Side-chain changes in a minibinder against a bacterial GNAT family N-acetyltransferase

The target is a bacterial N-acetyltransferase of the GNAT family, and the binder is a helical miniprotein of 66 residues. All structures and binding effects reported here are computed predictions, not experimental results.

Target sequence: MELRQITTGKMDFMDLLLLGDEQEDMVMKYLERGEMAALFDGEDAIALSVVTKEGENLWELKNIAVLPAFQGKGYGKQLVRFWQEKLEGKGILQVGTGETPKTMGFYMACGFQFSHRITDFFVHHYDHPIVEDGILLKDMVYFSYKL

Starting binder sequence: SKVEELAQEIFDFLEENAEYFDPEVIKNFKEFVKYALENKIPDIERLLKMMLEFIKDEKEENKKKQ

In silico complex, binder last:
């Protein structure tokens, strides 16, 4: 696998982006201003992540996705580690995610700690129910990592 | 209660298998479980069951890296 930073043509990755964030208009809120890194198997992207700068010392992981056939192999952690290393010393990296054990466990295993919740985020910002791991998402939970 | 038993099982597992985790990771999992109990998160029994399974899988992944 080869990691590449994607500076142009980010819209070409929309199918993979929608695995990480199911609604295109939500992705479009951050895609242009975000920094994207992707993992390639040859010329095929199999995983990606998007990080935005939200303040002078605040960064946010807006999207992370791994193709189903490549999940469970550490590629998501590899993408997170890339950002943790690239942004070392630059403040805080935060992430908002659904309140499911798998995703929360993933971030805690990457060294993130629970920060806060936003009540009914998925109810208010998505035009359909979002279900992950059999759980209907309502609140968004934020995790943070000191860079 | 079942919820308290699951929480204790998570704590016990992390402590018994501490060599397979970064200490900060252990701290973060324990703090989240305490938060979940204190804030009466909906469907907490299912949440803790799934989290215990995740932590067991994470141990096995970390064991392979040793």
């Amino acid at each position: 696998m080869e990691l590449r930073q994607i500076t142009t043509g980010k819209m070409d990755f929309m199918d993979l982006l929608l695995l990480g964030d199911e609604q295109e208009d939500m992705v479009m809120k951050y895609l242009e201003r975000g920094e994207m890194a992707a993992l390639f198997d040859g010329e095929d992207a199999i995983a990606l992540s998007v990080v935005t700068k939200e303040g002078e010392n605040l960064w946010e992981l807006k999207n992370i996705a791994v193709l189903p056939a490549f999940q469970g192999k550490g590629y998501g952690k590899q993408l997170v580690r890339f950002w943790q290393e690239k942004l070392e010393g630059k403040g805080i990296l935060q992430v908002g995610t659904g309140e499911t054990p798998k995703t929360m466990g993933f971030y805690m295993a990457c060294g993130f700690q629970f920060s806060h919740r936003i009540t009914d985020f998925f109810v208010h910002h998505y035009d359909h129910p979002i279900v992950e791991d059999g759980i209907l998402l309502k609140d968004m939970v934020y995790f943070s990592y000191k860079l | 209660s079942k919820v308290e038993e699951l929480a204790q099982e998570i704590f016990d597992f992390l402590e018994e298998n501490a060599e397979y985790f970064d200490p900060e990771v252990i701290k973060n999992f324990k703090e989240f479980v305490k938060y979940a109990l204190e804030n009466k998160i909906p469907d907490i029994e299912r949440l803790l069951k799934m989290m215990l399974e995740f932590i067991k899988d994470e141990k096995e992944e970390n064991k392979k890296k040793q």

The site on the target comprises a helical stretch from P101 to A109, the helical residue K77, strand residues including Q113, F114 and R117, and loops carrying E99, G111, F112 and D133 to I135. The binder faces it with helices 2 and 3. Every target residue named below is numbered 77 or higher, and lower numbers belong to the binder. Each mutant is compared with the parent sequence, the best design up to that point.

1. F29N/F54D replaces two phenylalanines: F29 in helix 2 rests on target G105 and M108, and F54 in helix 3 covers G105, F106 and A109. The pair is predicted to be strongly damaging, and no reliable binding mode emerges. Small polar groups are probably poor cover for this nonpolar face of the target helix.

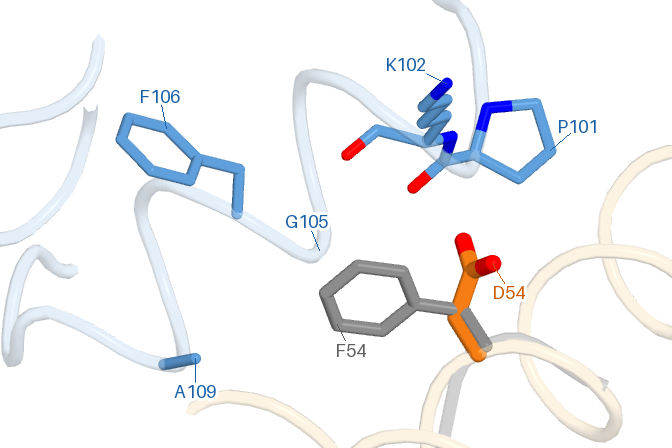
F54D overlaid on the parent pose near target G105, F106 and A109, with the old side chain gray, the new one orange and target residues blue. In every panel, a dashed line is a polar contact in that particular model; the text counts only contacts that most of the models share.

2. E31D/M50E alters E31 in helix 2, which has no stable target contact, and M50 in helix 3, which lies against target P101. This mutant is predicted to be strongly advantageous and becomes the parent sequence. D31 grazes Q113 and E50 stays on P101, while binder R46, M51 and F54 gain contacts with I135, M104 and K102, respectively. A closer fit of helix 3 may be responsible, but neither change can be credited alone.

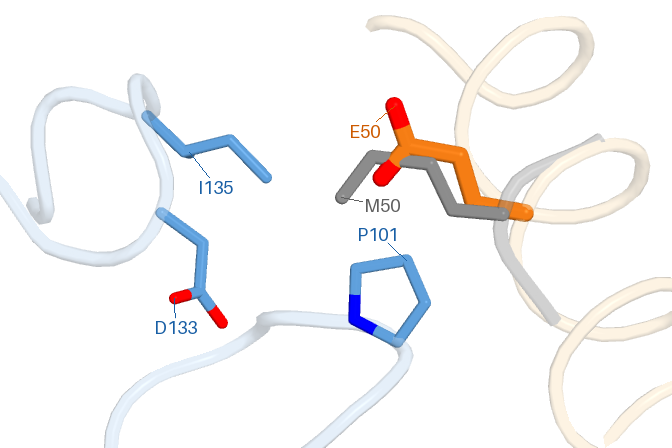
M50E with target P101, D133 and I135.

3. E50R/M51Y changes neighbors in helix 3 that both touch target P101, with M51 also reaching M104 and M108. The predicted effect is severely damaging, leaving no dependable placement of the binder. A rigid tyrosine may not fit where flexible methionine does, and the charge reversal may also contribute.

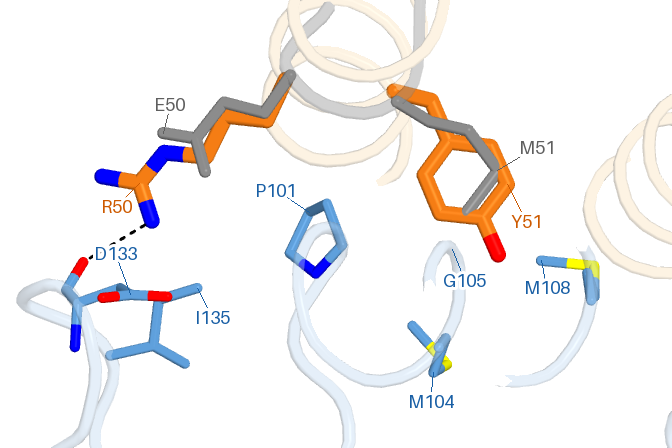
E50R/M51Y with target P101, M104, M108 and D133.

4. In R46H/F54E, the original R46 of helix 3 hydrogen-bonds to the backbone of target D133 and contacts I135, while F54 meets K102, G105 and F106. Together the changes are predicted to be highly damaging. H46 loses the hydrogen bond and only brushes I135, and E54 retains just K102. A new salt bridge from binder E61 to K77 apparently cannot offset the shorter reach at 46 and the missing ring at 54.

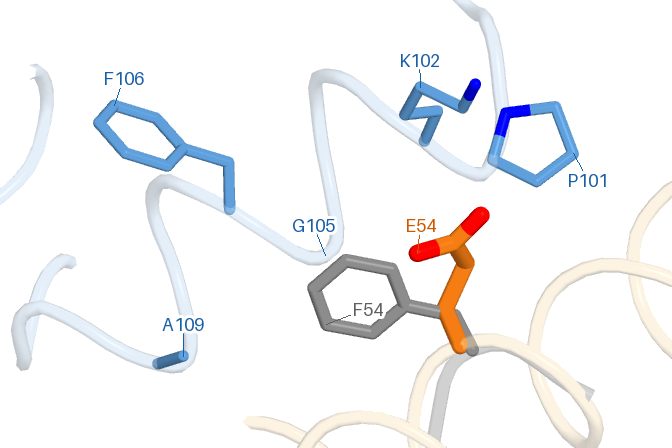
F54E with target K102, G105 and F106.

5. F29M/R46K exchanges the ring over target G105 and M108, and the arginine at D133 and I135, for chemically related residues. The combination is predicted to be strongly damaging. M29 touches M108 and A109 but leaves G105, and K46 keeps the hydrogen bond without reaching I135. Binder M51 and F54 also lose M104 and K102. Shape seems to matter beyond hydrophobicity and charge.

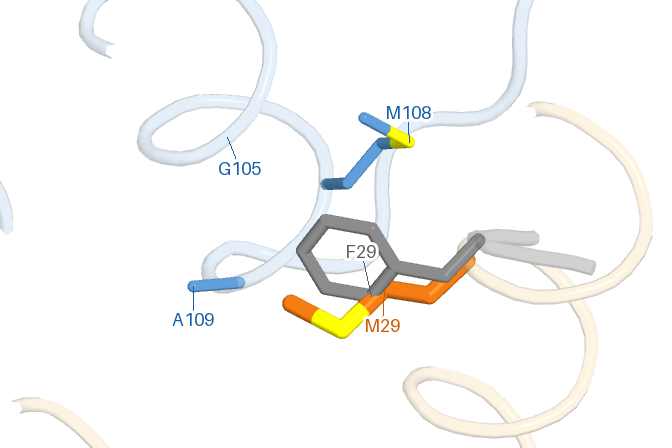
F29M with target G105, M108 and A109.

6. N28S/I41V shortens N28 in helix 2, which hydrogen-bonds to the backbone of target G111 and F112 and contacts Q113, and loop residue I41, which skims E99 and R117. The mutant is predicted to be advantageous and is carried forward. S28 keeps the bond to F112 and meets M108, V41 remains peripheral, and binder E24 gains a backbone hydrogen bond with Q113, although M51 loses M104. Helix 2 may settle better against the target strand, but the cause is not isolated.

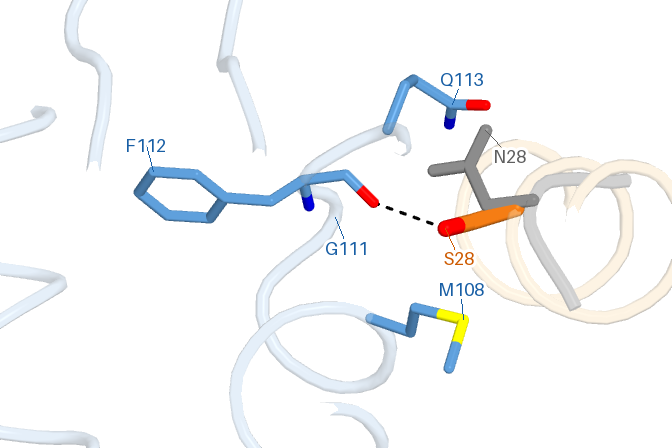
N28S with target M108, G111, F112 and Q113.

7. E58F replaces a helix 3 glutamate that forms a salt bridge with target K77 and touches A109. The change is predicted to be damaging. F58 still reaches A109, so the lost charge pair is the likely cost.

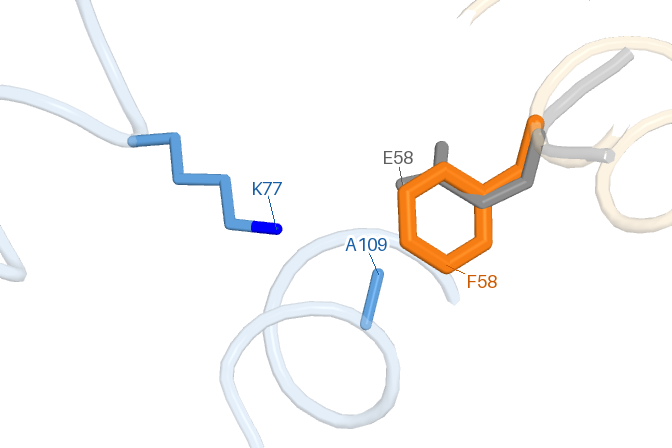
E58F with target K77 and A109.

8. V25I adds one carbon to a helix 2 residue that sits against target A109. It is predicted to be damaging. I25 has the same partner, so the contacts offer no explanation, though space here may be limited.

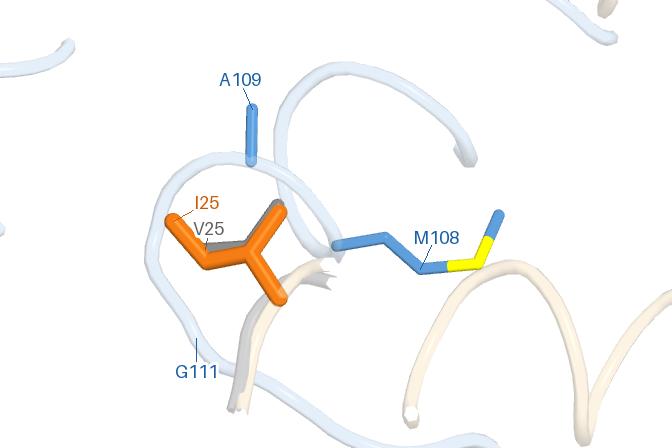
V25I with target M108, A109 and G111.

9. E24R/E58V alters E24 in helix 2, which has the backbone hydrogen bond with target Q113, and E58, the partner of K77 and A109. The net effect is predicted to be damaging. R24 keeps its bond, adds one to the K146 backbone and contacts G111 and Y145, whereas V58 loses K77 and scarcely reaches A109. The lost salt bridge plausibly outweighs the added contacts.

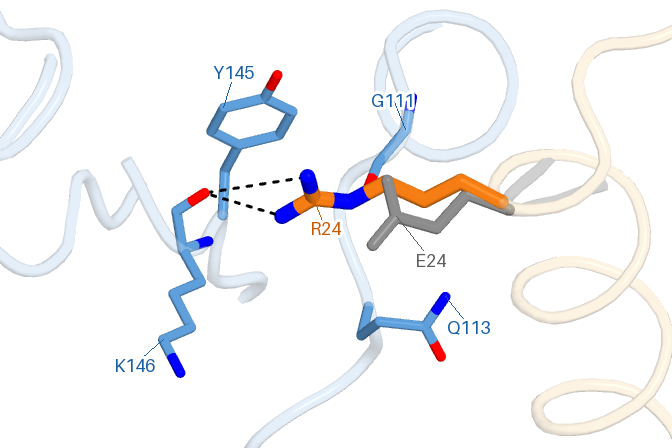
E24R with target G111, Q113, Y145 and K146.

10. E24F/E58Q changes the same two glutamates, at target Q113 and at K77 and A109. This pairing is predicted to be severely damaging. F24 loses the backbone bond and only grazes Q113, while Q58 keeps A109 and hydrogen-bonds to K77. A neutral bond may be a weak substitute for the salt bridge, but the loss at 24 could matter as much.

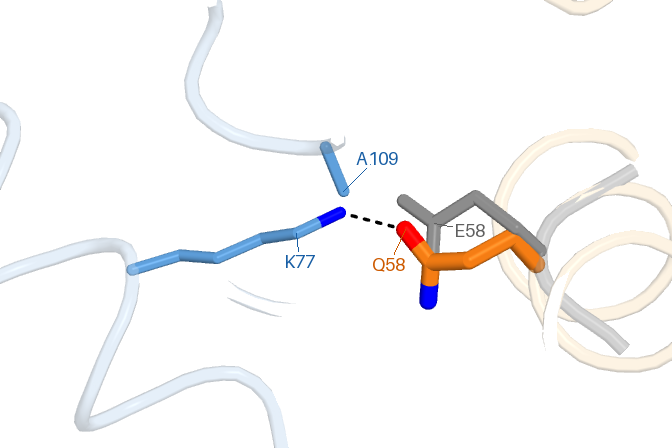
E58Q with target K77 and A109.

11. F29S/E50M removes the ring over target G105 and M108 and restores the starting methionine beside P101. The mutant is predicted to be strongly damaging and has no well-defined pose. Since the starting design docks with M50, the small polar serine is the likelier cause.

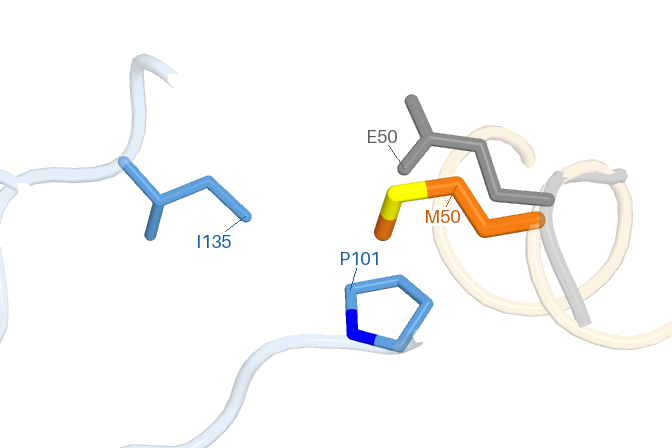
E50M overlaid on the parent pose near target P101 and I135.

12. F54M/E58P replaces the helix 3 residues that contact target K102, G105, F106 and A109, and K77 and A109, respectively. The changes are predicted to be highly damaging, with no trustworthy complex. Besides removing a ring and a charge, they introduce a proline that may distort the helix.

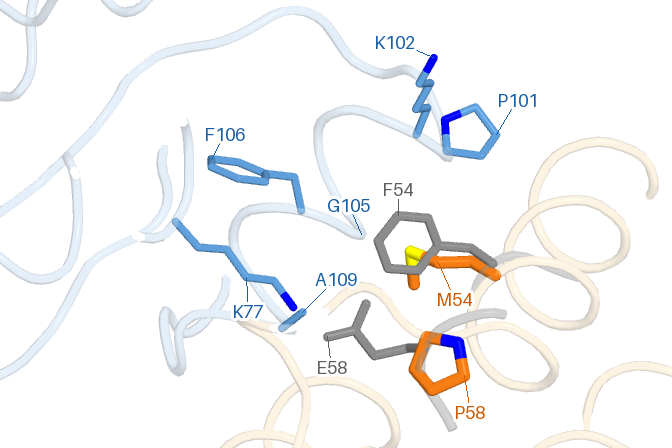
F54M/E58P overlaid on the parent pose near target K77, G105, F106 and A109.

13. E24Y/F32E changes E24, at target Q113, and F32 in helix 2, which nestles among M104, M108 and F114. The prediction is again strongly damaging, and the binder finds no settled position. Burying a carboxylate among nonpolar side chains is the probable problem, although Y24 may contribute.

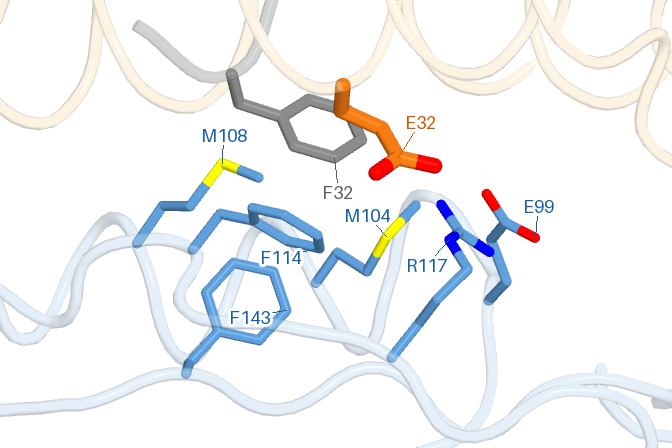
F32E with target M104, M108 and F114.

14. D22E/S28N lengthens a loop residue with no lasting target contact and reverts S28, which touches target M108 and bonds to the F112 backbone. The mutant is predicted to be tolerated, with essentially no change, and the parent sequence is retained. E22 remains free, N28 bonds to G111 and F112, and binder M51 regains M104 as E24 loses its Q113 bond. These exchanges may cancel, which cautions against crediting serine alone in mutant 6.

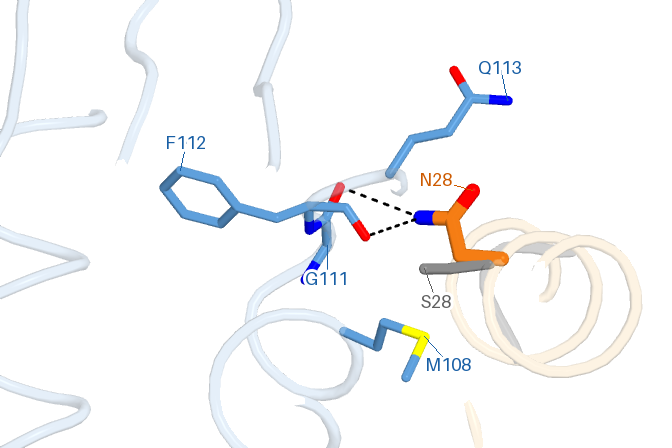
S28N with target G111, F112 and Q113.

15. Y35E replaces a helix 2 tyrosine that leans on target F114 and hydrogen-bonds to R117. The change is predicted to be damaging. E35 still touches F114 but forms no bond with R117, despite its complementary charge, perhaps because it is too short.

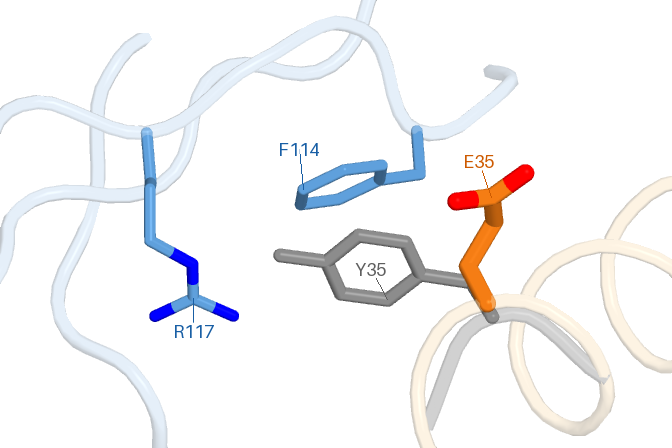
Y35E with target F114 and R117.

16. V41R/E58W enlarges the loop residue that skims target E99 and R117 and the glutamate at K77 and A109. The outcome is predicted to be severely damaging, with no credible binding mode. W58 cannot form the salt bridge, and R41 may crowd or repel R117.

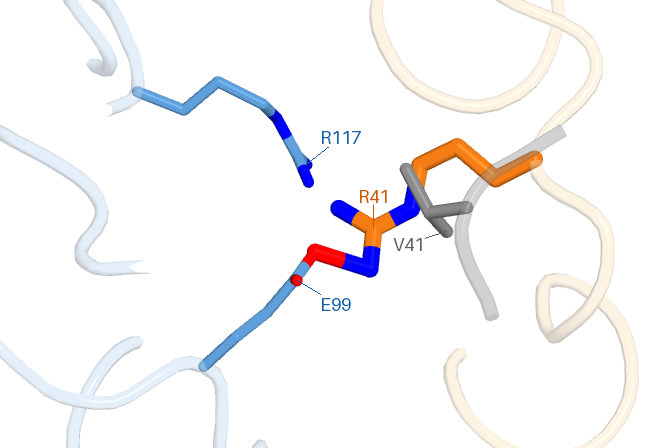
V41R with target E99 and R117.

17. F29L changes only the phenylalanine over target G105 and M108. It is predicted to be strongly damaging, and a reliable pose is lost. Glycine leaves a flat patch on a helix, which a ring probably covers better than branched leucine or the other replacements tried here.

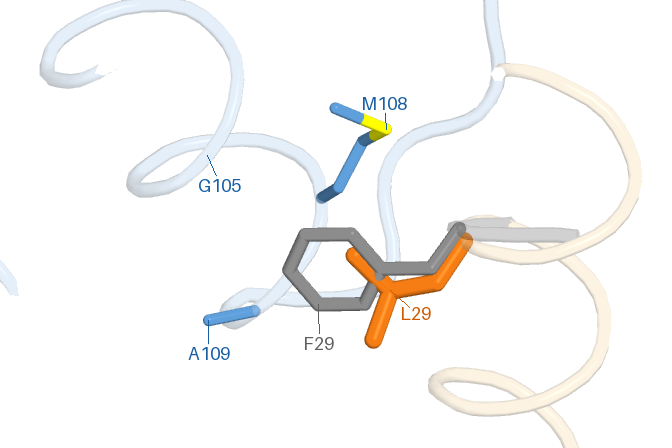
F29L with target G105, M108 and A109.

18. F32Y adds a hydroxyl to the ring lying among target M104, M108 and F114. This change is predicted to be advantageous and enters the parent sequence. Y32 keeps those contacts and hydrogen-bonds to E99, which binder V41 now also contacts more fully. The hydroxyl appears to find a polar partner at the rim without disturbing the nonpolar fit.

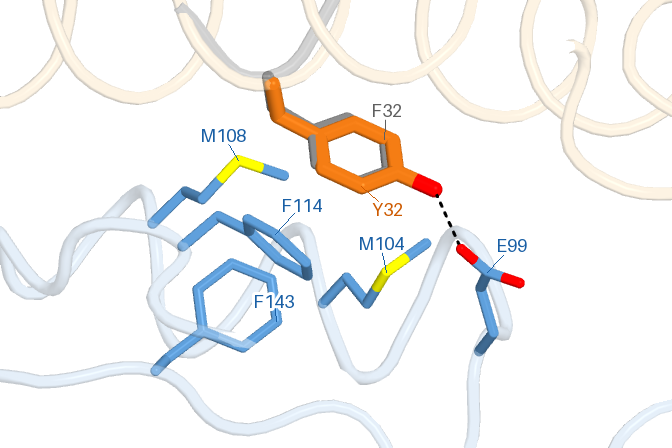
F32Y with target E99, M104, M108 and F114.

19. S28Q/E50R lengthens the serine at target M108 and F112 and reverses the charge beside P101. The mutant is predicted to be highly damaging. Q28 adds Q113 and a bond to the F114 backbone, and R50 adds I135 and a bond to the D133 backbone. However, binder Y32 loses M108 and E24 loses its Q113 bond, suggesting that the longer side chains displace helix 2.

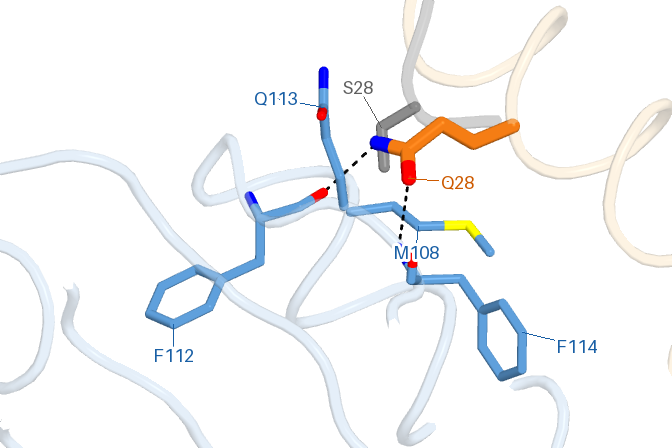
S28Q with target M108, F112, Q113 and F114.

The best design is mutant 18, which carries N28S/E31D/F32Y/I41V/M50E. It is predicted to bind much better than the starting design, and its interface is modelled with confidence.

Final binder sequence: SKVEELAQEIFDFLEENAEYFDPEVIKSFKDYVKYALENKVPDIERLLKEMLEFIKDEKEENKKKQ

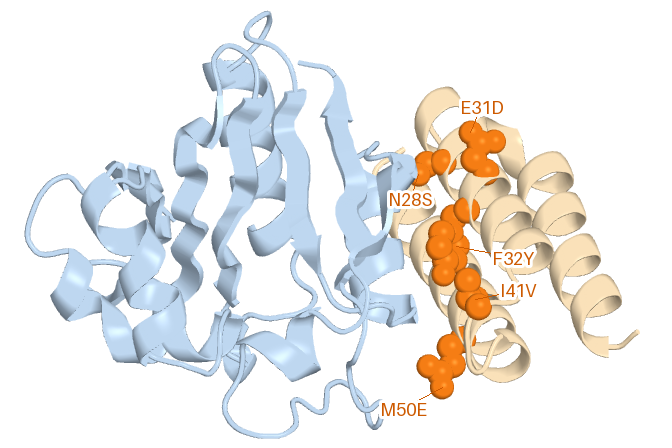
The final complex, with the target pale blue, the binder pale orange and side chains that differ from the start as orange spheres.

The predictions favor aromatic cover for the nonpolar face of the target helix: phenylalanine at binder position 29 over G105 and M108, tyrosine at 32 among M104, M108 and F114 with its hydroxyl at E99, and phenylalanine at 54 over G105 and F106. The case for 54 rests on paired changes. V25, L47 and M51 complete this surface.

Around it, the predictions favor glutamate at 58 for target K77, tyrosine at 35 for R117, and serine or asparagine at 28 for the F112 backbone. Arginine at 46, reaching D133 and I135, and glutamate at 50, beside P101, also appear preferred, though neither is tested alone. Changes to avoid are nonaromatic residues at the three central positions, loss of the acid at 58, extra bulk at 25 and, less certainly, arginine at 50. Added peripheral contacts bring no predicted gain in mutants that also give up these interactions.